# Fitting an antibody to a helical surface of a Fusobacterium DUF4325 protein

A surface that mixes hydrocarbon with charge poses an awkward problem: a binder must cover the greasy side chains without stranding their charged neighbors away from water. The site on this target, a DUF4325 domain-containing protein from Fusobacterium, was of that kind. Valine, leucine and isoleucine lay among lysines and acidic residues, mostly on helices and adjoining loops.

The binder was an antibody Fv. Every structure and outcome described here came from computation, and none was measured.

Target sequence: MKIKVFEIIGGQFAVSAEKGKTLYDSIVKNISLGEIPIILDFEGIEMTISTFFNLAYGELFKDYTEEEVEKLVKFENAKEISLSQIKQVKINALKLYRRGVD

Starting antibody: VH: QVQLQHSGGGLEQPGGSLRISCAASGFTGPFPLSSWVRQAPGKGLQWVSTIIDDDDSTHYADSVRGRFTVSRDTSKNMVYLQMNSLRVEDTALYYCVKTYGLRQFWGQGTLVTVSS VL: DIQMTQSPATLSVSPGETVTLSCRASQSVTYSPAWYRHKAGQAPMILVSGIFPRASGAPARFSGSGYGTEFTLTITSLQSEDFAVYYCLQHSNGPWTFGQGTKVEVK

The two are predicted to dock like this:
Amino acid sequence: MKIKVFEIIGGQFAVSAEKGKTLYDSIVKNISLGEIPIILDFEGIEMTISTFFNLAYGELFKDYTEEEVEKLVKFENAKEISLSQIKQVKINALKLYRRGVD
Amino acid sequence: QVQLQHSGGGLEQPGGSLRISCAASGFTGPFPLSSWVRQAPGKGLQWVSTIIDDDDSTHYADSVRGRFTVSRDTSKNMVYLQMNSLRVEDTALYYCVKTYGLRQFWGQGTLVTVSS
Amino acid sequence: DIQMTQSPATLSVSPGETVTLSCRASQSVTYSPAWYRHKAGQAPMILVSGIFPRASGAPARFSGSGYGTEFTLTITSLQSEDFAVYYCLQHSNGPWTFGQGTKVEVK
């Protein structure tokens, strides 16, 4: 399933926790439908912050292993700064939710 | 722990109506999907209907479309199946199925019998 | 509607064996089907949920594979609870449809 992040959050600025939760809820809905993997298309997104990714992506590690999340969610058309934020959010989420599990 | 409790069911005549329901406990948020799946005696599993929480869209198998209505009441964490114009082939064990991400929870089922 | 055809209809095997169950879609499906074990008197149990070899919490002996129209469930080292009926479910296109089931029974 390809999700246009611009359409889900209603604009070019992925700069709030609330927009992050909106994307998270869409991800969980598509997982529930079995429409996986989910491809997050960042075309048209001008700015992202780590708070957005903590909610949209980081929260997935609460319920899913690293291997599961990597297979469930893919990124397309994300800027280098966004990819760096995603990487750091993943590292922090694994420390928070998966310490001692694997 | 998530528990799904069925209620309703029983015996009805062809052309009659029946309402079955399913309550979830042990989960604090709405399920994105609530589905009904049935199994007729000696037959396999058959998907009946699904309701999607975020947009209230409903989906039905062709064999029940126009006769059955799936609905929900989020205040009571309930999902319902209103079955109208019942037919003998609707006789089955009806399962409530709730899906959250990769997790899926099944009730034990409620029996609906349609016979003259 | 997409029809899901399972084979074989019945499989007679001994405990500890490895078996492969097949599910064919009548047309290409976008997403991998789910697989269920249904033991009499119990609710069905999901074993495979899409792109993973097995569902979260399912026993490690279950794995799913395939693409397009051809899909399989592999069960390694069959246990006593594995003698049951198995169903595949497509949920990609149109109304959701189960296969007719494969009964796995003790030889």
């Amino acid at each position: 399933m390809k999700i246009k992040v611009f359409e889900i959050i209603g604009g070019q600025f992925a700069v709030s926790a609330e927009k992050g939760k909106t994307l998270y809820d869409s991800i969980v809905k598509n997982i529930s439908l079995g429409e996986i993997p989910i491809i997050l298309d960042f075309e048209g997104i001008e700015m992202t912050i780590s708070t957005f990714f903590n909610l949209a992506y980081g929260e997935l590690f609460k319920d899913y292993t690293e291997e599961e999340v990597e297979k469930l969610v893919k990124f397309e058309n994300a800027k280098e700064i966004s990819l760096s934020q995603i990487k750091q959010v993943k590292i922090n989420a694994l420390k928070l939710y998966r310490r001692g599990v694997d | 722990q998530v528990q799904l409790q069925h209620s309703g069911g029983g015996l009805e005549q062809p052309g009659g109506s029946l309402r079955i329901s399913c309550a979830a406990s042990g989960f604090t948020g709405p399920f994105p999907l609530s589905s009904w799946v049935r199994q007729a005696p000696g037959k396999g599993l058959q998907w009946v209907s699904t309701i999607i929480d975020d947009d209230d869209s409903t989906h039905y198998a062709d064999s029940v479309r126009g006769r059955f209505t799936v609905s929900r009441d989020t205040s009571k964490n309930m999902v319902y199946l209103q079955m109208n114009s019942l037919r003998v082939e609707d006789t089955a064990l009806y399962y409530c199925v709730k899906t959250y991400g990769l997790r899926q929870f099944w009730g034990q089922g409620t029996l609906v019998t349609v016979s003259s | 509607d997409i029809q899901m055809t399972q084979s074989p209809a019945t499989l007679s095997v001994s405990p500890g064996e490895t078996v492969t169950l097949s599910c064919r879609a009548s047309q290409s499906v976008t997403y991998s089907p789910a697989w269920y074990r249904h033991k009499a008197g119990q609710a069905p149990m999901i074993l495979v949920s899409g792109i993973f070899p097995r569902a979260s919490g399912a026993p490690a002996r279950f794995s799913g594979s395939g693409y397009g129209t051809e899909f399989t469930l592999t069960i390694t080292s069959l246990q006593s609870e594995d003698f049951a009926v198995y169903y595949c479910l497509q949920h990609s296109n149109g109304p959701w449809t189960f296969g007719q089931g494969t009964k796995v029974e003790v030889k």

The prefixes H: and L: mark the antibody's heavy and light chains, and target residues have no prefix. Numbering is sequential along each chain. Each trial altered the parent sequence, meaning the best design up to that point.

## Trial 1: H:Leu33Ile + L:Phe52Tyr

H:Leu33 in CDR-H1 rested against target Ser32 and Leu33, while L:Phe52 in CDR-L2 lay on Glu68, Lys71 and Leu72. Replacing them with isoleucine and tyrosine was predicted to be severely damaging, and no reliable binding pose emerged. Isoleucine branches closer to the backbone and tyrosine adds a hydroxyl. Either could have disturbed a close fit, but their effects could not be separated.

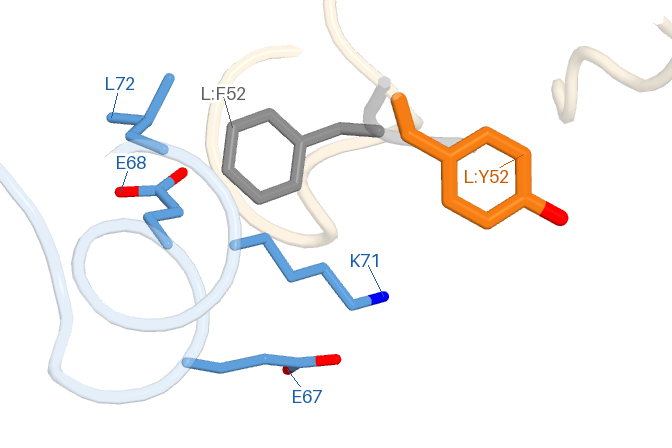
L:Phe52Tyr overlaid on the parent's pose, with the old side chain in gray, the new one in orange, and target Glu67, Glu68, Lys71 and Leu72 in blue. The close-ups each come from a single predicted structure, whose polar contacts are dashed; the text follows the consensus of the predictions, so the two can differ.

## Trial 2: H:Gly101Gln

Glutamine replaced a CDR-H3 glycine whose backbone hydrogen-bonded to target Ser32. The mutation was computed to be highly unfavorable. The antibody could no longer be placed with confidence, perhaps because the loop could approach Ser32 closely only without a side chain here.

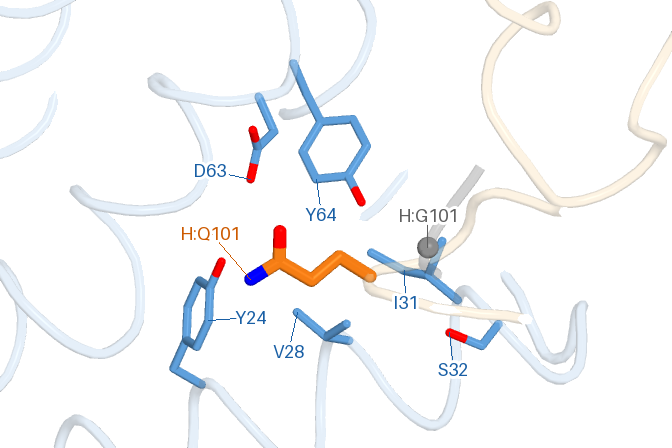
H:Gly101Gln overlaid on the parent's pose, near target Val28, Ile31, Ser32 and Tyr64.

## Trial 3: H:Asp55Trp

H:Asp55 in CDR-H2 only grazed target Lys29. Tryptophan in its place was computed to be unfavorable and left the binding geometry uncertain. The aspartate may have offered useful charge attraction to the lysine, or the large indole may have been hard to accommodate.

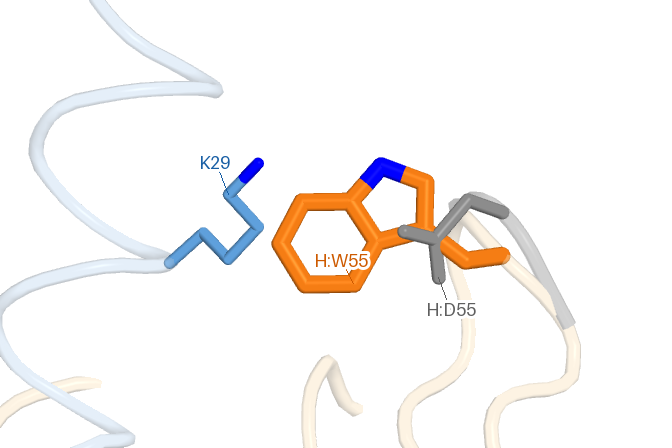
H:Asp55Trp beside target Lys29.

## Trial 4: H:Leu102Tyr

This CDR-H3 leucine nestled among target Ile31, Tyr64 and Leu72. Exchanging it for tyrosine was predicted to be very damaging. There was no dependable pose to inspect, but that hydrophobic cluster probably suited a compact aliphatic group better than a long ring with a polar tip.

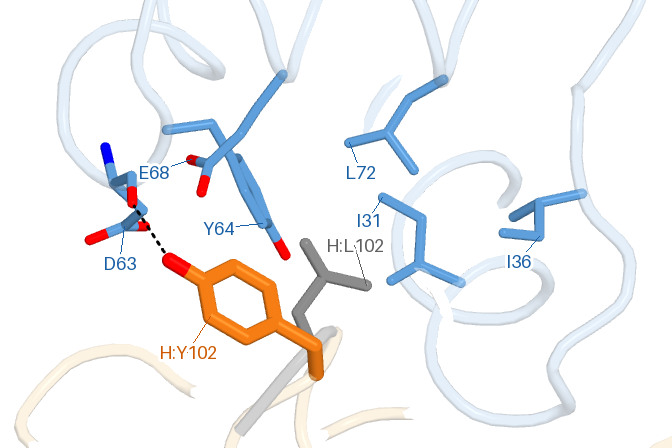
H:Leu102Tyr among target residues including Ile31, Tyr64 and Leu72.

## Trial 5: H:Tyr100Met + L:Tyr31Trp

Two tyrosines changed together: H:Tyr100 in CDR-H3, which touched target Val28, and L:Tyr31 in CDR-L1, which covered Gly34, Glu35 and Ile36. The combination was computed to be strongly unfavorable, with no trustworthy arrangement of the complex. Losing a flat ring at the first position or enlarging one at the second could have been responsible.

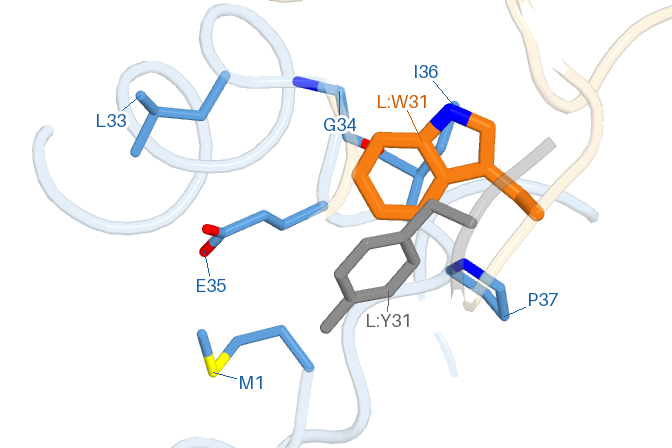
L:Tyr31Trp superimposed on the parent's pose, near target Gly34, Glu35 and Ile36.

## Trial 6: H:Leu33Tyr

Here H:Leu33, the neighbor of target Ser32 and Leu33, changed alone. Tyrosine was predicted to be severely damaging, and its contacts could not be assigned reliably. The space against the target helix was plausibly too tight for an aromatic ring.

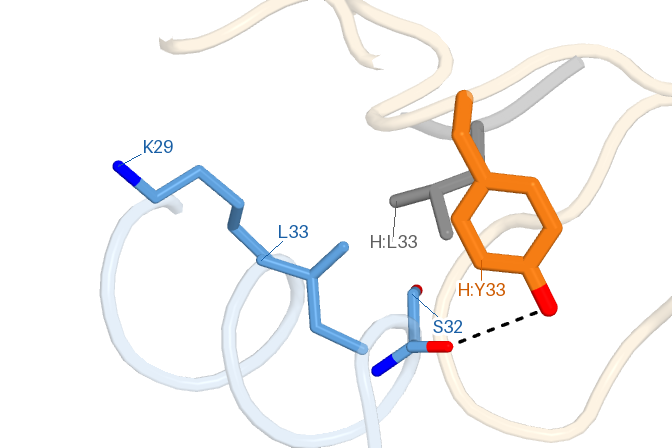
H:Leu33Tyr with target Lys29, Ser32 and Leu33.

## Trial 7: L:Asn93Gly

L:Asn93 in CDR-L3 had no consistent contact with the target. Trimming it to glycine was computed to be strongly favorable, and the variant became the parent sequence.

The glycine made no lasting contact either, but the interface shifted around it. L:Trp96 now met target Leu33, while L:Tyr31 lost Gly34 and Ile36, and L:Ile51 also lost Ile36. Glycine permits backbone angles that other residues resist, so it may have let CDR-L3 settle with its tryptophan against the target.

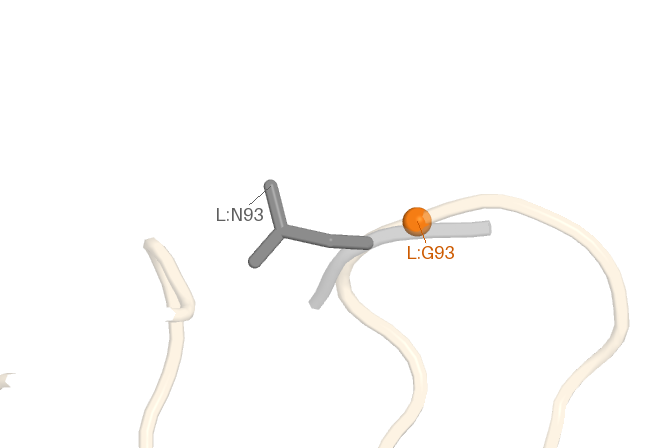
L:Asn93Gly, with no target residue near enough to be shown.

## Trial 8: L:Tyr31Ile + L:Ser49Asp

In the new parent sequence, L:Tyr31 leaned on target Glu35, and the framework residue L:Ser49 brushed Gly34 and Ile36. Together, the two mutations were predicted to be highly damaging.

The isoleucine touched Gly34 and Glu35, while the aspartate skimmed only Gly34. A negative charge near Glu35 may have been costly, as may the loss of the tyrosine ring, but the contacts alone did not settle the cause.

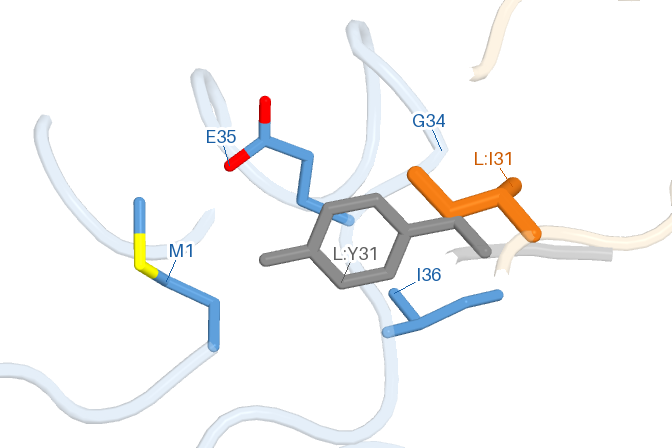
L:Tyr31Ile with target Met1, Gly34, Glu35 and Ile36.

## Trial 9: H:Leu33Pro + L:Ser49Gly

Proline replaced the leucine facing target Ser32 and Leu33, and glycine replaced the serine lightly touching Gly34 and Ile36. This pair was computed to be very unfavorable and yielded no convincing pose. Proline could have distorted CDR-H1, although a loosened light-chain framework was also possible.

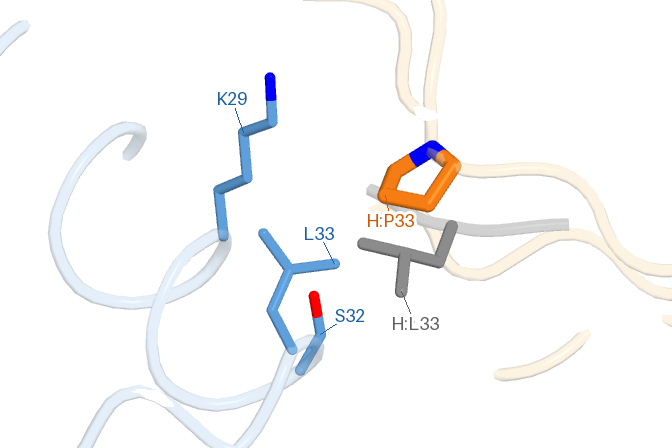
H:Leu33Pro near target Lys29, Ser32 and Leu33.

## Trial 10: H:Gly29Arg + H:Arg103Met

H:Gly29 in CDR-H1 had no regular target partner, whereas H:Arg103 in CDR-H3 formed a salt bridge with Asp63. Mutating both was predicted to be advantageous, and both mutations were carried forward.

The salt bridge changed hands: H:Arg29 now paired with Asp63, which H:Met103 scarcely reached. CDR-H1 may have offered a better approach to the carboxylate, though neither mutation was tested alone.

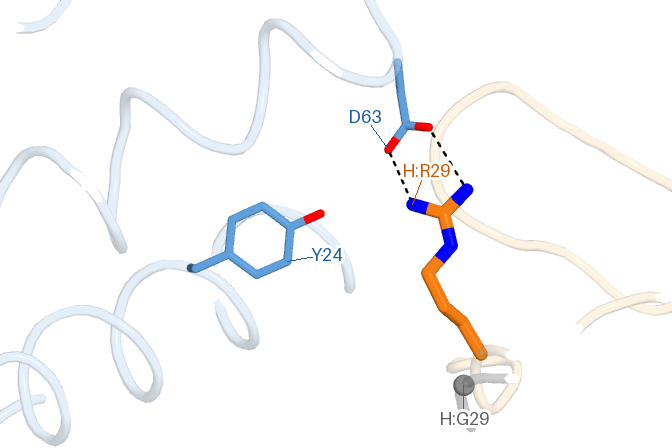
H:Gly29Arg with target Tyr24 and Asp63.

## Trial 11: L:His91Phe

L:His91 in CDR-L3 hydrogen-bonded to the backbone of target Leu33 and sat against Gly34. Phenylalanine here was computed to be strongly unfavorable, leaving the antibody's placement in doubt. Its ring lacks histidine's nitrogens, so the loss of that hydrogen bond was a likely cost.

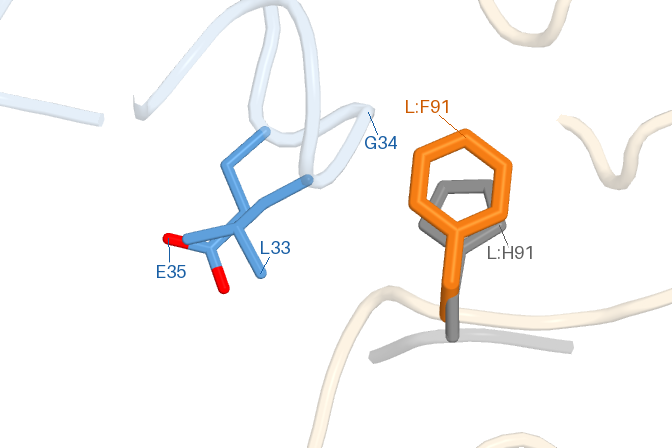
L:His91Phe overlaid on the parent's pose, beside target Leu33, Gly34 and Glu35.

## Trial 12: H:Gly101Tyr

The glycine whose backbone bonded to target Ser32 was changed to tyrosine. Like glutamine before it, tyrosine was predicted to be severely damaging and gave no credible pose. The same result from two quite different side chains suggested a simple lack of room.

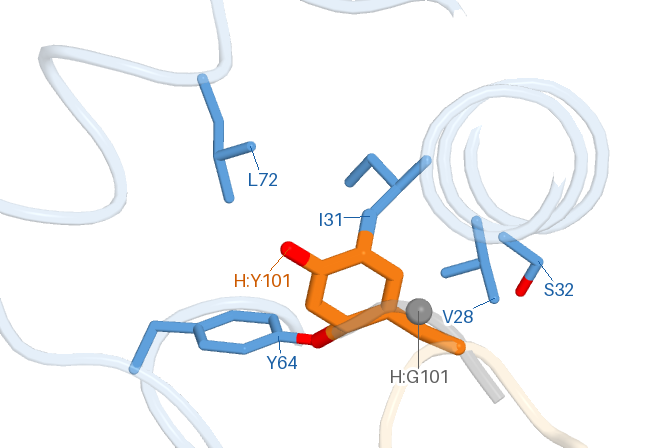
H:Gly101Tyr among target Val28, Ile31, Ser32, Tyr64 and Leu72.

## Trial 13: H:Leu33Phe

Phenylalanine took the place of the leucine lying against target Ser32 and Leu33. The change was computed to be highly unfavorable, and the complex was again poorly defined. Since tyrosine had fared similarly, the trouble probably lay in the ring's size and shape rather than in a hydroxyl.

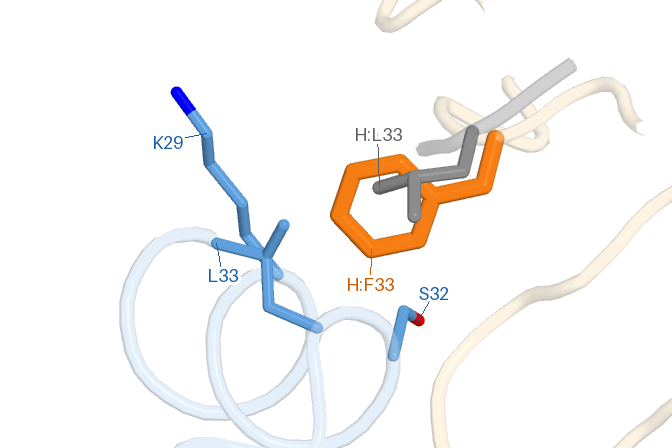
H:Leu33Phe beside target Lys29, Ser32 and Leu33.

## Trial 14: L:Ile51Glu

In the current parent sequence, L:Ile51 in CDR-L2 touched target Lys71 and had regained Ile36. Glutamate at this position was predicted to be advantageous and joined the parent sequence.

It made no persistent target contact, so the contacts did not explain the gain. One possibility was that it stayed hydrated while feeling a longer-range attraction to Lys71.

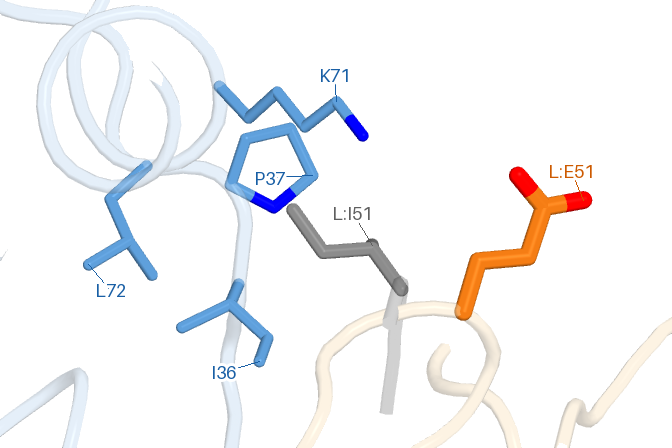
L:Ile51Glu with target Ile36, Pro37, Lys71 and Leu72.

## Trial 15: L:His91Phe

This mutation recurred, now alongside L:Glu51, with the parent's histidine still bonded to the backbone of target Leu33 and touching Gly34. It was computed to be unfavorable, though less so than before. This time the phenylalanine could be located, resting on Leu33 and Gly34 without the hydrogen bond. Nonpolar contact apparently did not make up for the polar one.

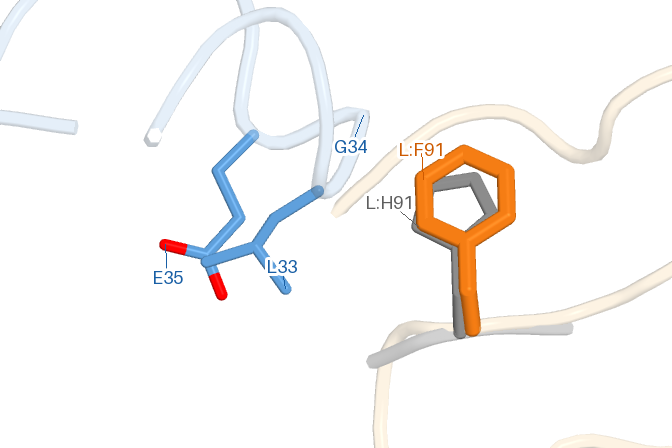
L:His91Phe with target Leu33, Gly34 and Glu35.

## Trial 16: L:Ser32Gly + L:Ser92Lys

Neither L:Ser32 in CDR-L1 nor L:Ser92 in CDR-L3 consistently reached the target. Changing them to glycine and lysine was predicted to be damaging.

The glycine stayed out of contact, and the lysine only grazed Glu35. Elsewhere, L:Tyr31 gained contact with Ile36 and Pro37 and a hydrogen bond to the Ile36 backbone, while L:Trp96 lost target Leu33. This partly reversed the shift in trial 7, hinting that the tryptophan contact mattered more than extra contacts from the tyrosine.

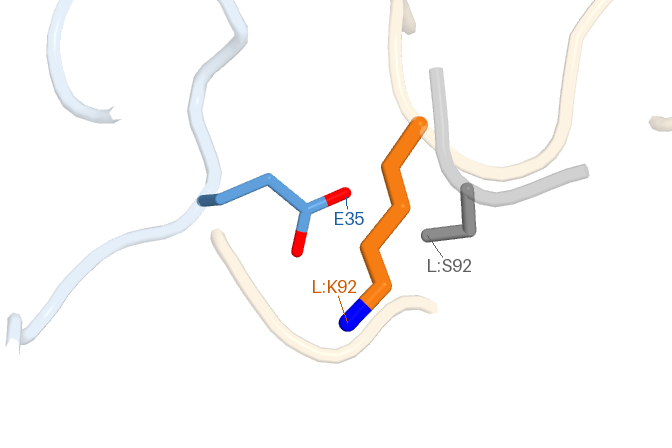
L:Ser92Lys near target Glu35.

## The resulting design

The best design came from trial 14 and carried H:Gly29Arg + H:Arg103Met + L:Ile51Glu + L:Asn93Gly. It was computed to be far more favorable than the starting antibody, and its interface was predicted with confidence.

Final sequence: VH: QVQLQHSGGGLEQPGGSLRISCAASGFTRPFPLSSWVRQAPGKGLQWVSTIIDDDDSTHYADSVRGRFTVSRDTSKNMVYLQMNSLRVEDTALYYCVKTYGLMQFWGQGTLVTVSS VL: DIQMTQSPATLSVSPGETVTLSCRASQSVTYSPAWYRHKAGQAPMILVSGEFPRASGAPARFSGSGYGTEFTLTITSLQSEDFAVYYCLQHSGGPWTFGQGTKVEVK

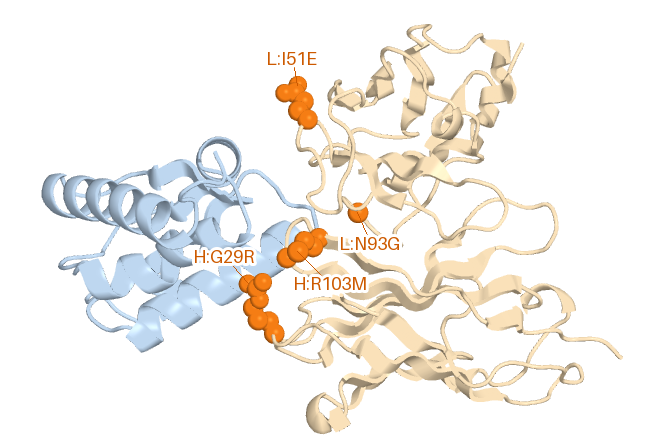
The whole final complex, with the target in pale blue, the antibody in pale orange, and side chains that differ from the start as orange spheres.

## What this target wants from a binder

The predictions favored a close heavy-chain fit around target Ser32 and its hydrophobic neighbors. That meant leucine at H:33 against Ser32 and Leu33, glycine at H:101 for the backbone hydrogen bond to Ser32, and leucine at H:102 among Ile31, Tyr64 and Leu72. H:Tyr100, on Val28 and Tyr24, and L:Phe52, on Ile36, Lys71 and Leu72, added aromatic contacts, though neither was varied alone.

Around this core, the favored design paired charges, with H:Arg29 meeting Asp63 and H:Asp54 meeting Lys29. In the light chain, the predictions preferred a hydrogen-bonding histidine at L:91, glutamate over isoleucine at L:51, and glycine at L:93, which came with L:Trp96 resting on target Leu33.

They argued against aromatic rings at H:33 and H:102, bulky side chains at H:101, tryptophan in place of H:Asp55, and a purely nonpolar ring at L:91. Overall, they favored keeping the snug core intact while adjusting charge and loop flexibility around it.